Student: The target is a cytochrome b5 heme-binding domain-containing protein from Mycena: MPTAGEKKYPLILPPPQQGINADLDARLSTLPVIRLGELTASDDEDLSHRTLVGLKGYVFDLTTMHKSFESDKPFRNYASKDISYALTKYSTLPEDVNVSGYNDLSPTELETLDNWVSVFLLRFAVVGTLAHTT

The starting nanobody, numbered sequentially, is: QVQLVESGGGSVQPGESLRLSCQASGRALSIFITAWYRQAPGKQRELVARIYRDGSTKYGDSAWGRFTISRDNTRNTVYLQMTSLNVEDTAVYYCNGNLLNPRGIFKFSEYWGRGTQVTVSS

Modelled complex:
């Protein structure tokens, strides 16, 4: 029988870090292109020791958040996944990660996704771009 | 404090319909992912239906085609319309709400109601 009531799982993002993605537009072509499957098992030596997360074609380094991805936390489903669709839906459910449907989002849904991207760009380094998934 | 209160359960005969209600207090359901789960004696809890903030829906295998989830934001209530009920639908039905903070801080909150019994018997 489930317990009625409330459970809270606070996840404190690091504060904004000035310059963490300085000159990103100019650097994008020099960053690794990462396939979705490589988020969990990258061949790149520098990336193989990091916790990577895909968001709107960027790959972010969330290694500092690794304790938040422990198996008993709802955020565990985000680790090493493309979370674009999940964040657009405000979801931590496992069926909502690695979903390519964000390419078909309405303008309102795209605005939500872009707001999340803005939050990440201030707090996590972009270390690559996601390969096309067609 | 957020509370979820289920109602509308009861005993019915096979083939009949019921509508369950989940009314929230404390916060608007429009900012939640709201779902119905059920648990029959001796079985694991399973998803029946889910409604996302944007109104899109997902159904569990047992409910597909027979049940409809909907949300009324003015009454702060989520409904489960169940039709063509059969004995295998006998269970306690639970309302669940999930909130990921929409302002960019990852704070997850989960809420469960106490459940409402649905019994289908001839």
């Amino acid at each position: 029988m489930p317990t009625a009531g409330e459970k809270k799982y606070p996840l404190i993002l690091p504060p904004p870090q000035q310059g963490i993605n300085a000159d990103l537009d100019a650097r994008l072509s020099t960053l690794p292109v990462i396939r979705l499957g490589e988020l969990t098992a990258s061949d790149d030596e520098d990336l193989s020791h990091r916790t990577l997360v895909g968001l709107k074609g960027y790959v972010f380094d969330l290694t500092t958040m690794h304790k938040s991805f422990e198996s008993d936390k709802p955020f565990r489903n985000y680790a090493s996944k493309d979370i674009s669709y999940a964040l657009t839906k405000y979801s931590t459910l496992p069926e909502d990660v690695n979903v390519s449907g964000y390419n078909d989002l309405s303008p309102t849904e795209l605005e939500t996704l872009d707001n999340w991207v803005s939050v990440f760009l201030l707090r996590f380094a972009v270390v690559g771009t996601l390969a096309h998934t067609t | 404090q957020v509370q979820l209160v289920e109602s509308g359960g009861g005993s019915v005969q096979p083939g009949e319909s019921l509508r369950l209600s989940c009314q929230a207090s404390g916060r608007a359901l429009s900012i939640f992912i709201t779902a119905w789960y059920r648990q029959a004696p001796g079985k694991q809890r399973e998803l029946v239906a889910r409604i996302y903030r944007d109104g899109s829906t997902k159904y569990g295998d047992s409910a597909w085609g027979r049940f409809t989830i909907s949300r009324d934001n003015t009454r702060n209530t989520v409904y489960l319309q169940m039709t063509s009920l059969n004995v295998e639908d006998t269970a306690v039905y639970y309302c669940n709400g999930n909130l990921l903070n929409p302002r960019g801080i990852f704070k997850f909150s989960e809420y469960w109601g106490r459940g409402t019994q649905v019994t289908v018997s001839s």

Tutor: All structures and effects here are model predictions, untested by experiment.

Student: What happens when the binder takes I33T, S109N and E110D together?

Tutor: Ile33 in CDR1 rests on the target's Ser91. In CDR3, Ser109 grazes target residues Glu6 to Lys8, and Glu110 hydrogen-bonds to target Lys7, backbone to backbone. The mutant is predicted to bind far more weakly. It has no reliable pose, and no single mutation can be blamed.

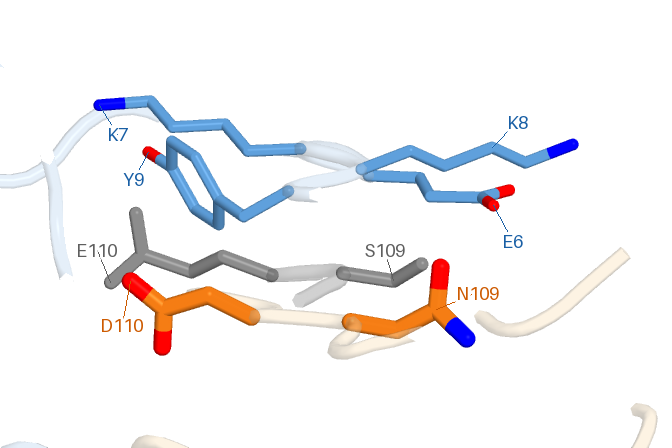
E110D and S109N beside target Glu6, Lys7, Lys8 and Tyr9, with old side chains gray, new ones orange and target residues blue. Each close-up shows one of several predicted models, with close polar atoms joined by dashes; the description keeps to bonds found in a majority of the models.

Student: And D54N, in CDR2?

Tutor: Asp54 forms a salt bridge with the target's Lys89, though it also lies near the target's negative Glu109. The mutation is predicted to weaken binding, leaving the pose uncertain. Losing the attraction probably costs more than removing the repulsion saves.

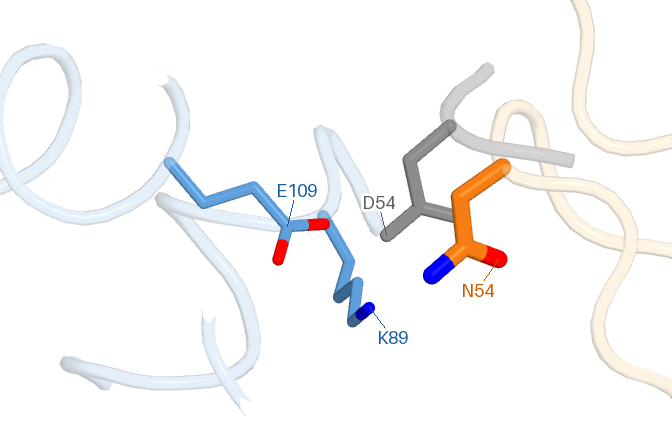
D54N with target Lys89 and Glu109.

Student: What about L100N, in CDR3?

Tutor: Leu100 packs against the target's Phe75 and Tyr90. This mutant is expected to be a much weaker binder, with no dependable pose. A polar amide likely suits those aromatic rings poorly.

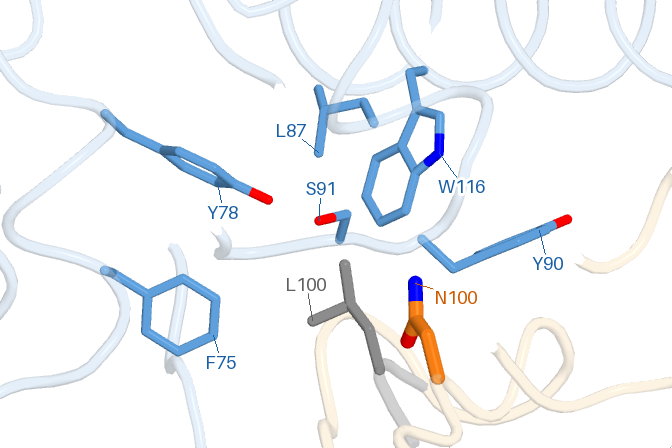
L100N among target Phe75, Tyr90 and Trp116.

Student: How does N101Y fare next door?

Tutor: Asn101 only brushes the target's Trp116. The mutation is predicted to strengthen binding, giving a new running best. Tyrosine also just brushes Trp116, so the contacts don't explain the gain.

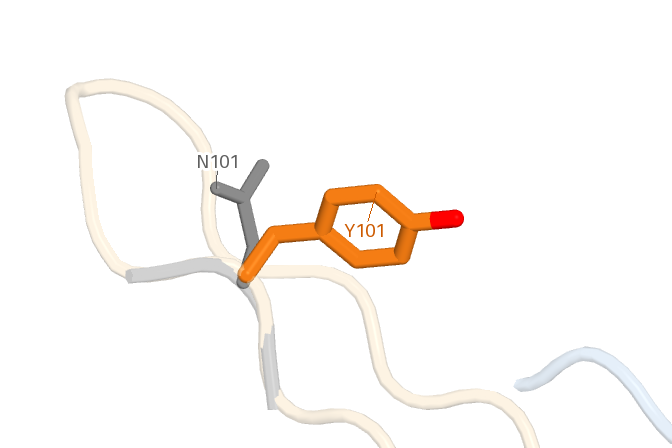
N101Y, with no target residue close enough to be drawn.

Student: Suppose we add F106Y, also in CDR3?

Tutor: Phe106 lies against the target's Leu11, Leu13 and Trp116, with a backbone hydrogen bond to Leu11. The change is predicted to diminish binding. Tyrosine keeps that bond but trades packing on Leu11 for target Val119. Its hydroxyl may fit badly in such greasy surroundings.

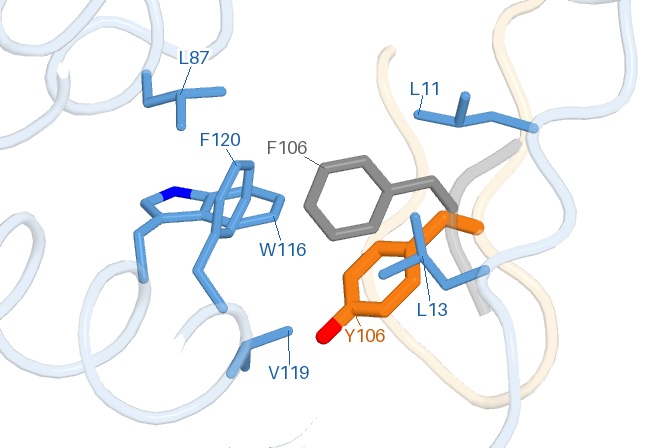
F106Y with target Leu11, Leu13, Trp116 and Val119.

Student: What does L100V do?

Tutor: It replaces the leucine lying on the target's Phe75 and Tyr90, and is predicted to weaken binding sharply. No trustworthy pose emerges. Valine is hydrophobic too, but is shorter and branches near the backbone, so it may not reach those rings.

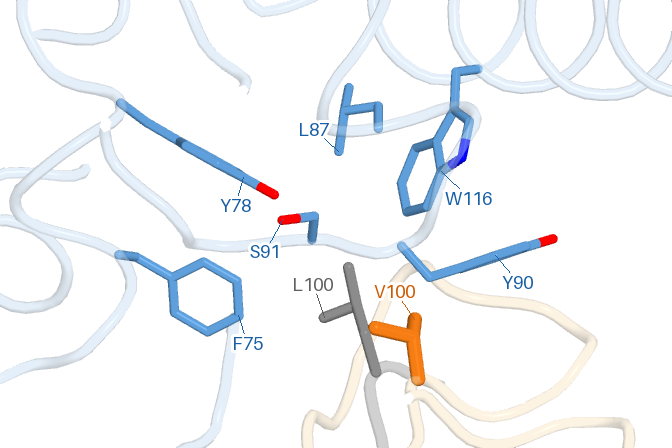
L100V among target Phe75, Tyr90 and Trp116.

Student: And R53L, K58R and P102M together?

Tutor: In CDR2, Arg53 leans on the target's Tyr90, and Lys58 skims target Glu95. Pro102 in CDR3 lightly touches target Tyr90 and Trp116. The mutant is predicted to bind much more weakly. With no settled pose, the cause stays unclear.

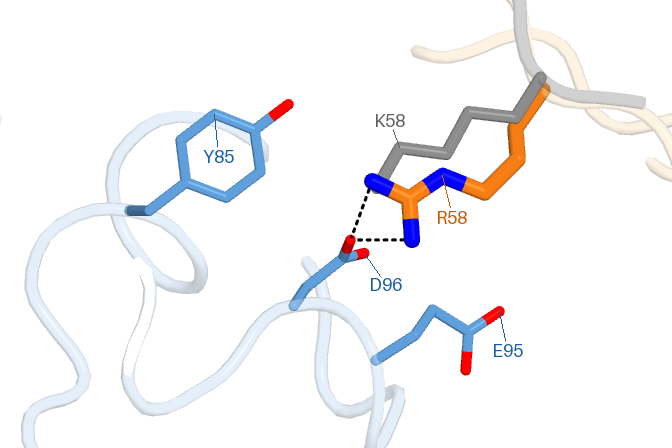
K58R near target Tyr85, Glu95 and Asp96.

Student: What about L100F, P102W and F106L?

Tutor: On the target, Leu100 contacts Phe75 and Tyr90, Pro102 grazes Tyr90 and Trp116, and Phe106 meets Leu11, Leu13 and Trp116. The combination is predicted to boost binding and becomes the running best. Phe100 spreads over target Leu87, Tyr90, Ser91, Thr92 and Trp116, while Trp102 reaches target Leu13, Val119 and Arg123. Leu106 keeps its backbone bond and packs on target Leu11, Phe75 and Trp116. Broader hydrophobic coverage probably helps, though the credit can't be divided.

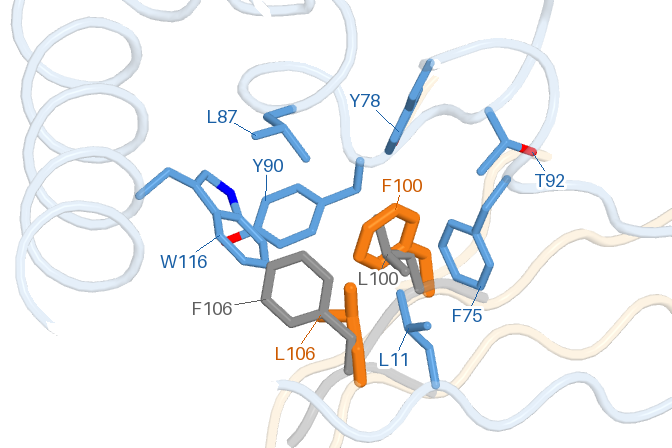
F106L and L100F with target Leu11, Phe75, Tyr90 and Trp116.

Student: How about Y111L, at the end of CDR3?

Tutor: Tyr111 packs against the target's Glu6 and hydrogen-bonds to it. Predicted binding hardly changes, so tyrosine stays. Leucine retains the packing, and the binder's Ser109 picks up a hydrogen bond to Glu6, perhaps compensating.

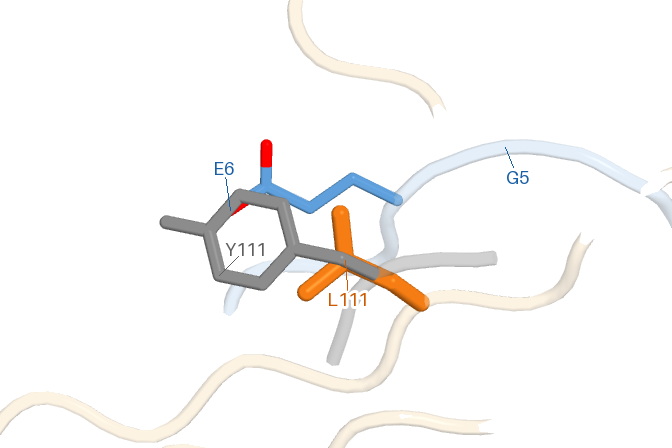
Y111L beside target Gly5 and Glu6.

Student: And I33L?

Tutor: Ile33 sits on the target's Ser91. The mutant is expected to bind about equally well and isn't kept. Leucine also reaches target Leu93, apparently to little effect.

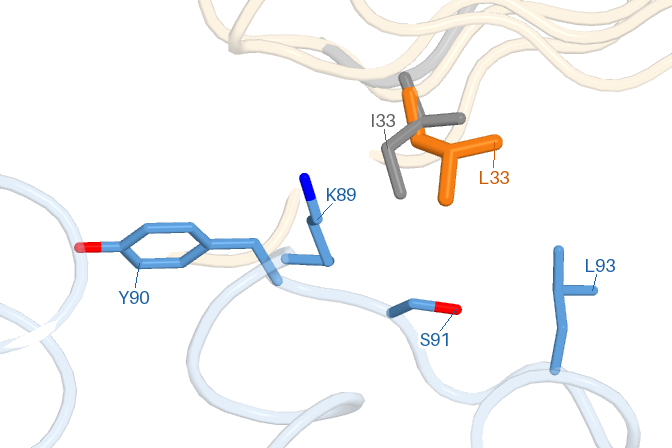
I33L with target Ser91 and Leu93.

Student: What if I33L comes with I105L and E110R?

Tutor: Ile33 touches target Ser91, Ile105 in CDR3 touches target Ile12, and Glu110 has its backbone bond to target Lys7. This mutant is predicted to bind more tightly, and all these mutations carry forward. The pose shifts: Leu33 stays on Ser91, Leu105 and Leu106 meet target Met65, and Arg110 merely grazes target Thr92. The binder lets go of target Leu11 and Leu13, but Phe100 gains target Tyr78 and Gly104's backbone hydrogen-bonds to target Arg123. Since I33L alone is neutral, the CDR3 changes probably matter, perhaps by reseating the loop.

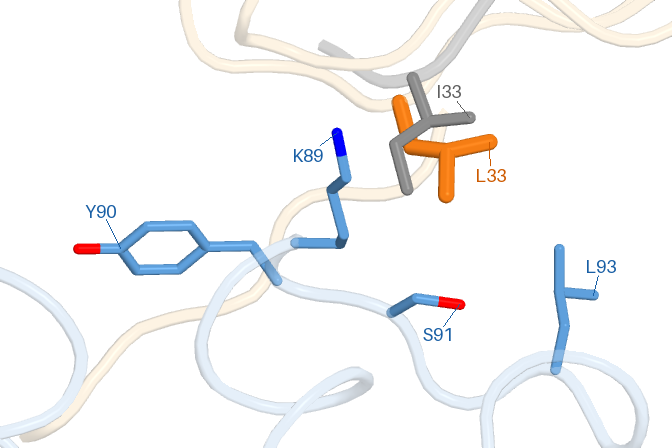
I33L with target Lys89, Tyr90, Ser91 and Leu93.

Student: What comes of Y52F, S56I and F108L?

Tutor: In CDR2, Tyr52 packs on target Lys89 and Asp96 and hydrogen-bonds to Asp96, while Ser56 hydrogen-bonds to Lys89. Phe108 in CDR3 covers target Pro74, Phe75 and Thr92. A much weaker binder is expected, without a credible pose. Removing the hydroxyls or shrinking the aromatic contact could be responsible.

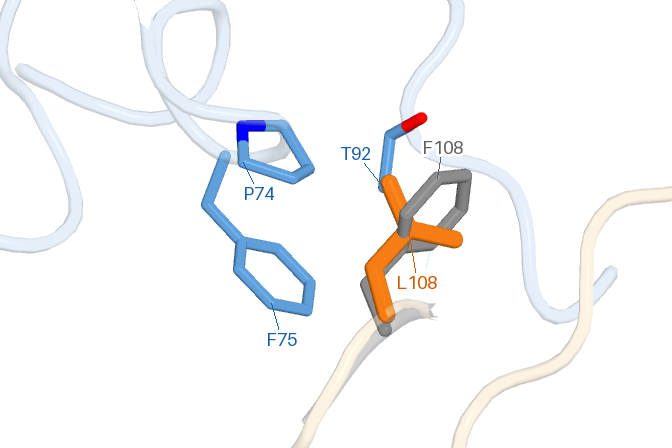
F108L, laid onto the earlier pose, with target Pro74, Phe75 and Thr92.

Student: And F100L, restoring the original residue?

Tutor: Phe100 now touches target Phe75, Tyr78, Leu87, Tyr90, Ser91, Thr92 and Trp116. The reversal is predicted to strengthen binding and becomes the running best. Leucine packs on just Phe75, Tyr90 and Trp116, while the binder's Trp102 gains target Phe120. The smaller side chain may let its neighbors settle, so more contacts needn't mean a better fit.

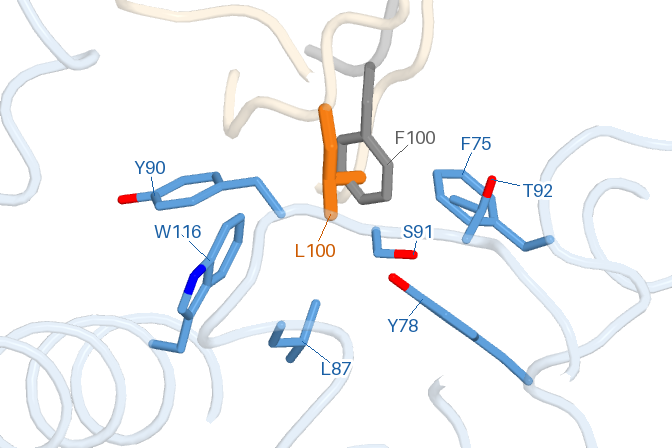
F100L among target Phe75, Tyr78, Tyr90 and Trp116.

Student: What about L105Q?

Tutor: Leu105 lies against the target's Met65 and Arg123. Predicted binding is essentially unchanged, and leucine stays. Glutamine makes only glancing contact with them, while the binder's Lys58 gains a salt bridge to target Glu95. Either that compensates, or the lost packing matters little.

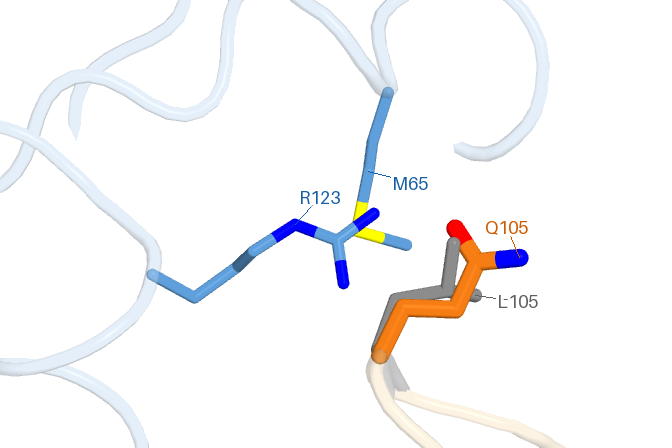
L105Q with target Met65 and Arg123.

Student: And L99I, in CDR3?

Tutor: Leu99 has no lasting contact with the target. The mutation is predicted to leave binding much the same and isn't kept. Isoleucine makes no lasting contact either, which likely explains the tolerance.

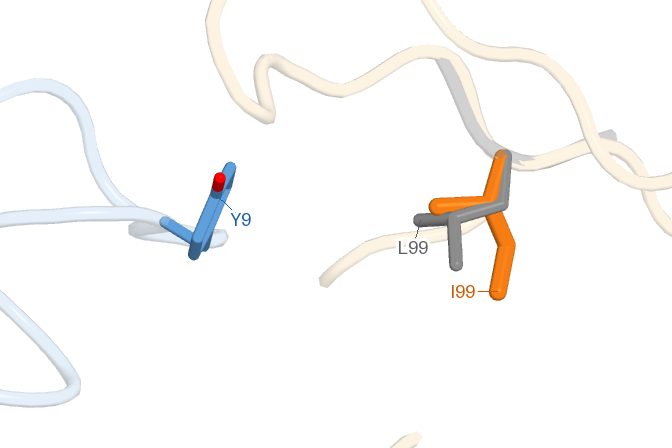
L99I near target Tyr9.

Student: How do L33I, D54T and L106V fare?

Tutor: Leu33 rests on target Ser91, Asp54 pairs with target Lys89, and Leu106 nestles among target Met65, Phe75, Tyr78, Trp116 and Phe120. Together they are predicted to diminish binding greatly, and no clear pose remains. Earlier mutants make the lost Asp54 charge a likelier cause than L33I, and valine may also underfill its site.

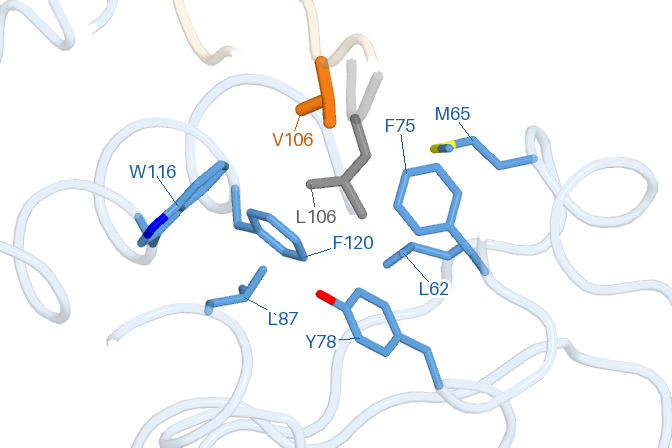
L106V, laid onto the earlier pose, with target Met65, Phe75, Tyr78, Trp116 and Phe120.

Student: What about Y101K, G104Y and L106Y?

Tutor: Tyr101 now packs on target Tyr9, Gly104's backbone bonds to target Arg123, and Leu106 occupies the hydrophobic site around target Phe75 and Trp116. The mutant is predicted to bind far more weakly. The pose shifts, and neither Lys101 nor Tyr104 holds onto the target. Tyr106 moves to target Leu11, Leu13 and Val119, regaining the Leu11 backbone bond. The binder gains contacts with target Pro2 and Leu93, but those from Ser56 to Lys89, Leu100 to Trp116 and Trp102 to Val119 disappear. The loop probably no longer fits its earlier seat, though no mutation is isolated.

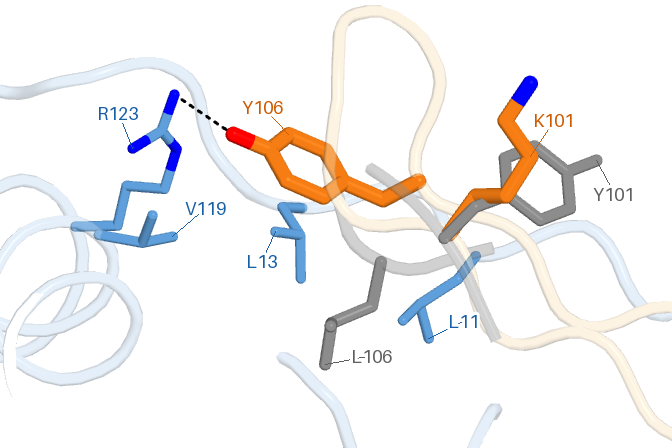
L106Y and Y101K, with the old binder laid onto the new pose, near target Leu11, Leu13, Val119 and Arg123.

Student: Which design is best overall?

Tutor: The one carrying I33L, N101Y, P102W, I105L, F106L and E110R. It has a confidently modelled interface and is predicted to bind far more tightly than the start: QVQLVESGGGSVQPGESLRLSCQASGRALSIFLTAWYRQAPGKQRELVARIYRDGSTKYGDSAWGRFTISRDNTRNTVYLQMTSLNVEDTAVYYCNGNLLYWRGLLKFSRYWGRGTQVTVSS

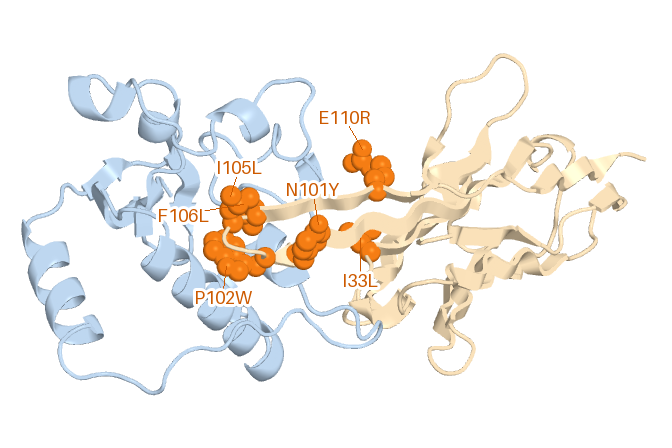
The whole final complex, target pale blue and binder pale orange, with side chains that differ from the start as orange spheres.

Student: So what does this target want from a binder?

Tutor: The predictions favor a hydrophobic CDR3 that fits the target's aromatic patch. Binder position 100 prefers leucine, against Phe75, Tyr90 and Trp116. In the best design, Trp102 lies along the target helix bearing Trp116, Val119, Phe120 and Arg123, Leu106 sits between target Met65 and the aromatic rings, and Phe108 covers target Pro74 and Phe75, though these choices are never isolated. Tyrosine is favored over asparagine at 101, and Gly104 offers its backbone to target Arg123.

CDR2 supplies the polar partners: a negative Asp54 and the Ser56 hydroxyl for target Lys89, Tyr52 and Lys58 for target Asp96, and Arg50 for target Glu95. Binder positions 33, 99, 105 and 111 tolerate some substitution. The predictions argue against neutralizing Asp54, placing a short or polar side chain at 100, or putting tyrosine at 106.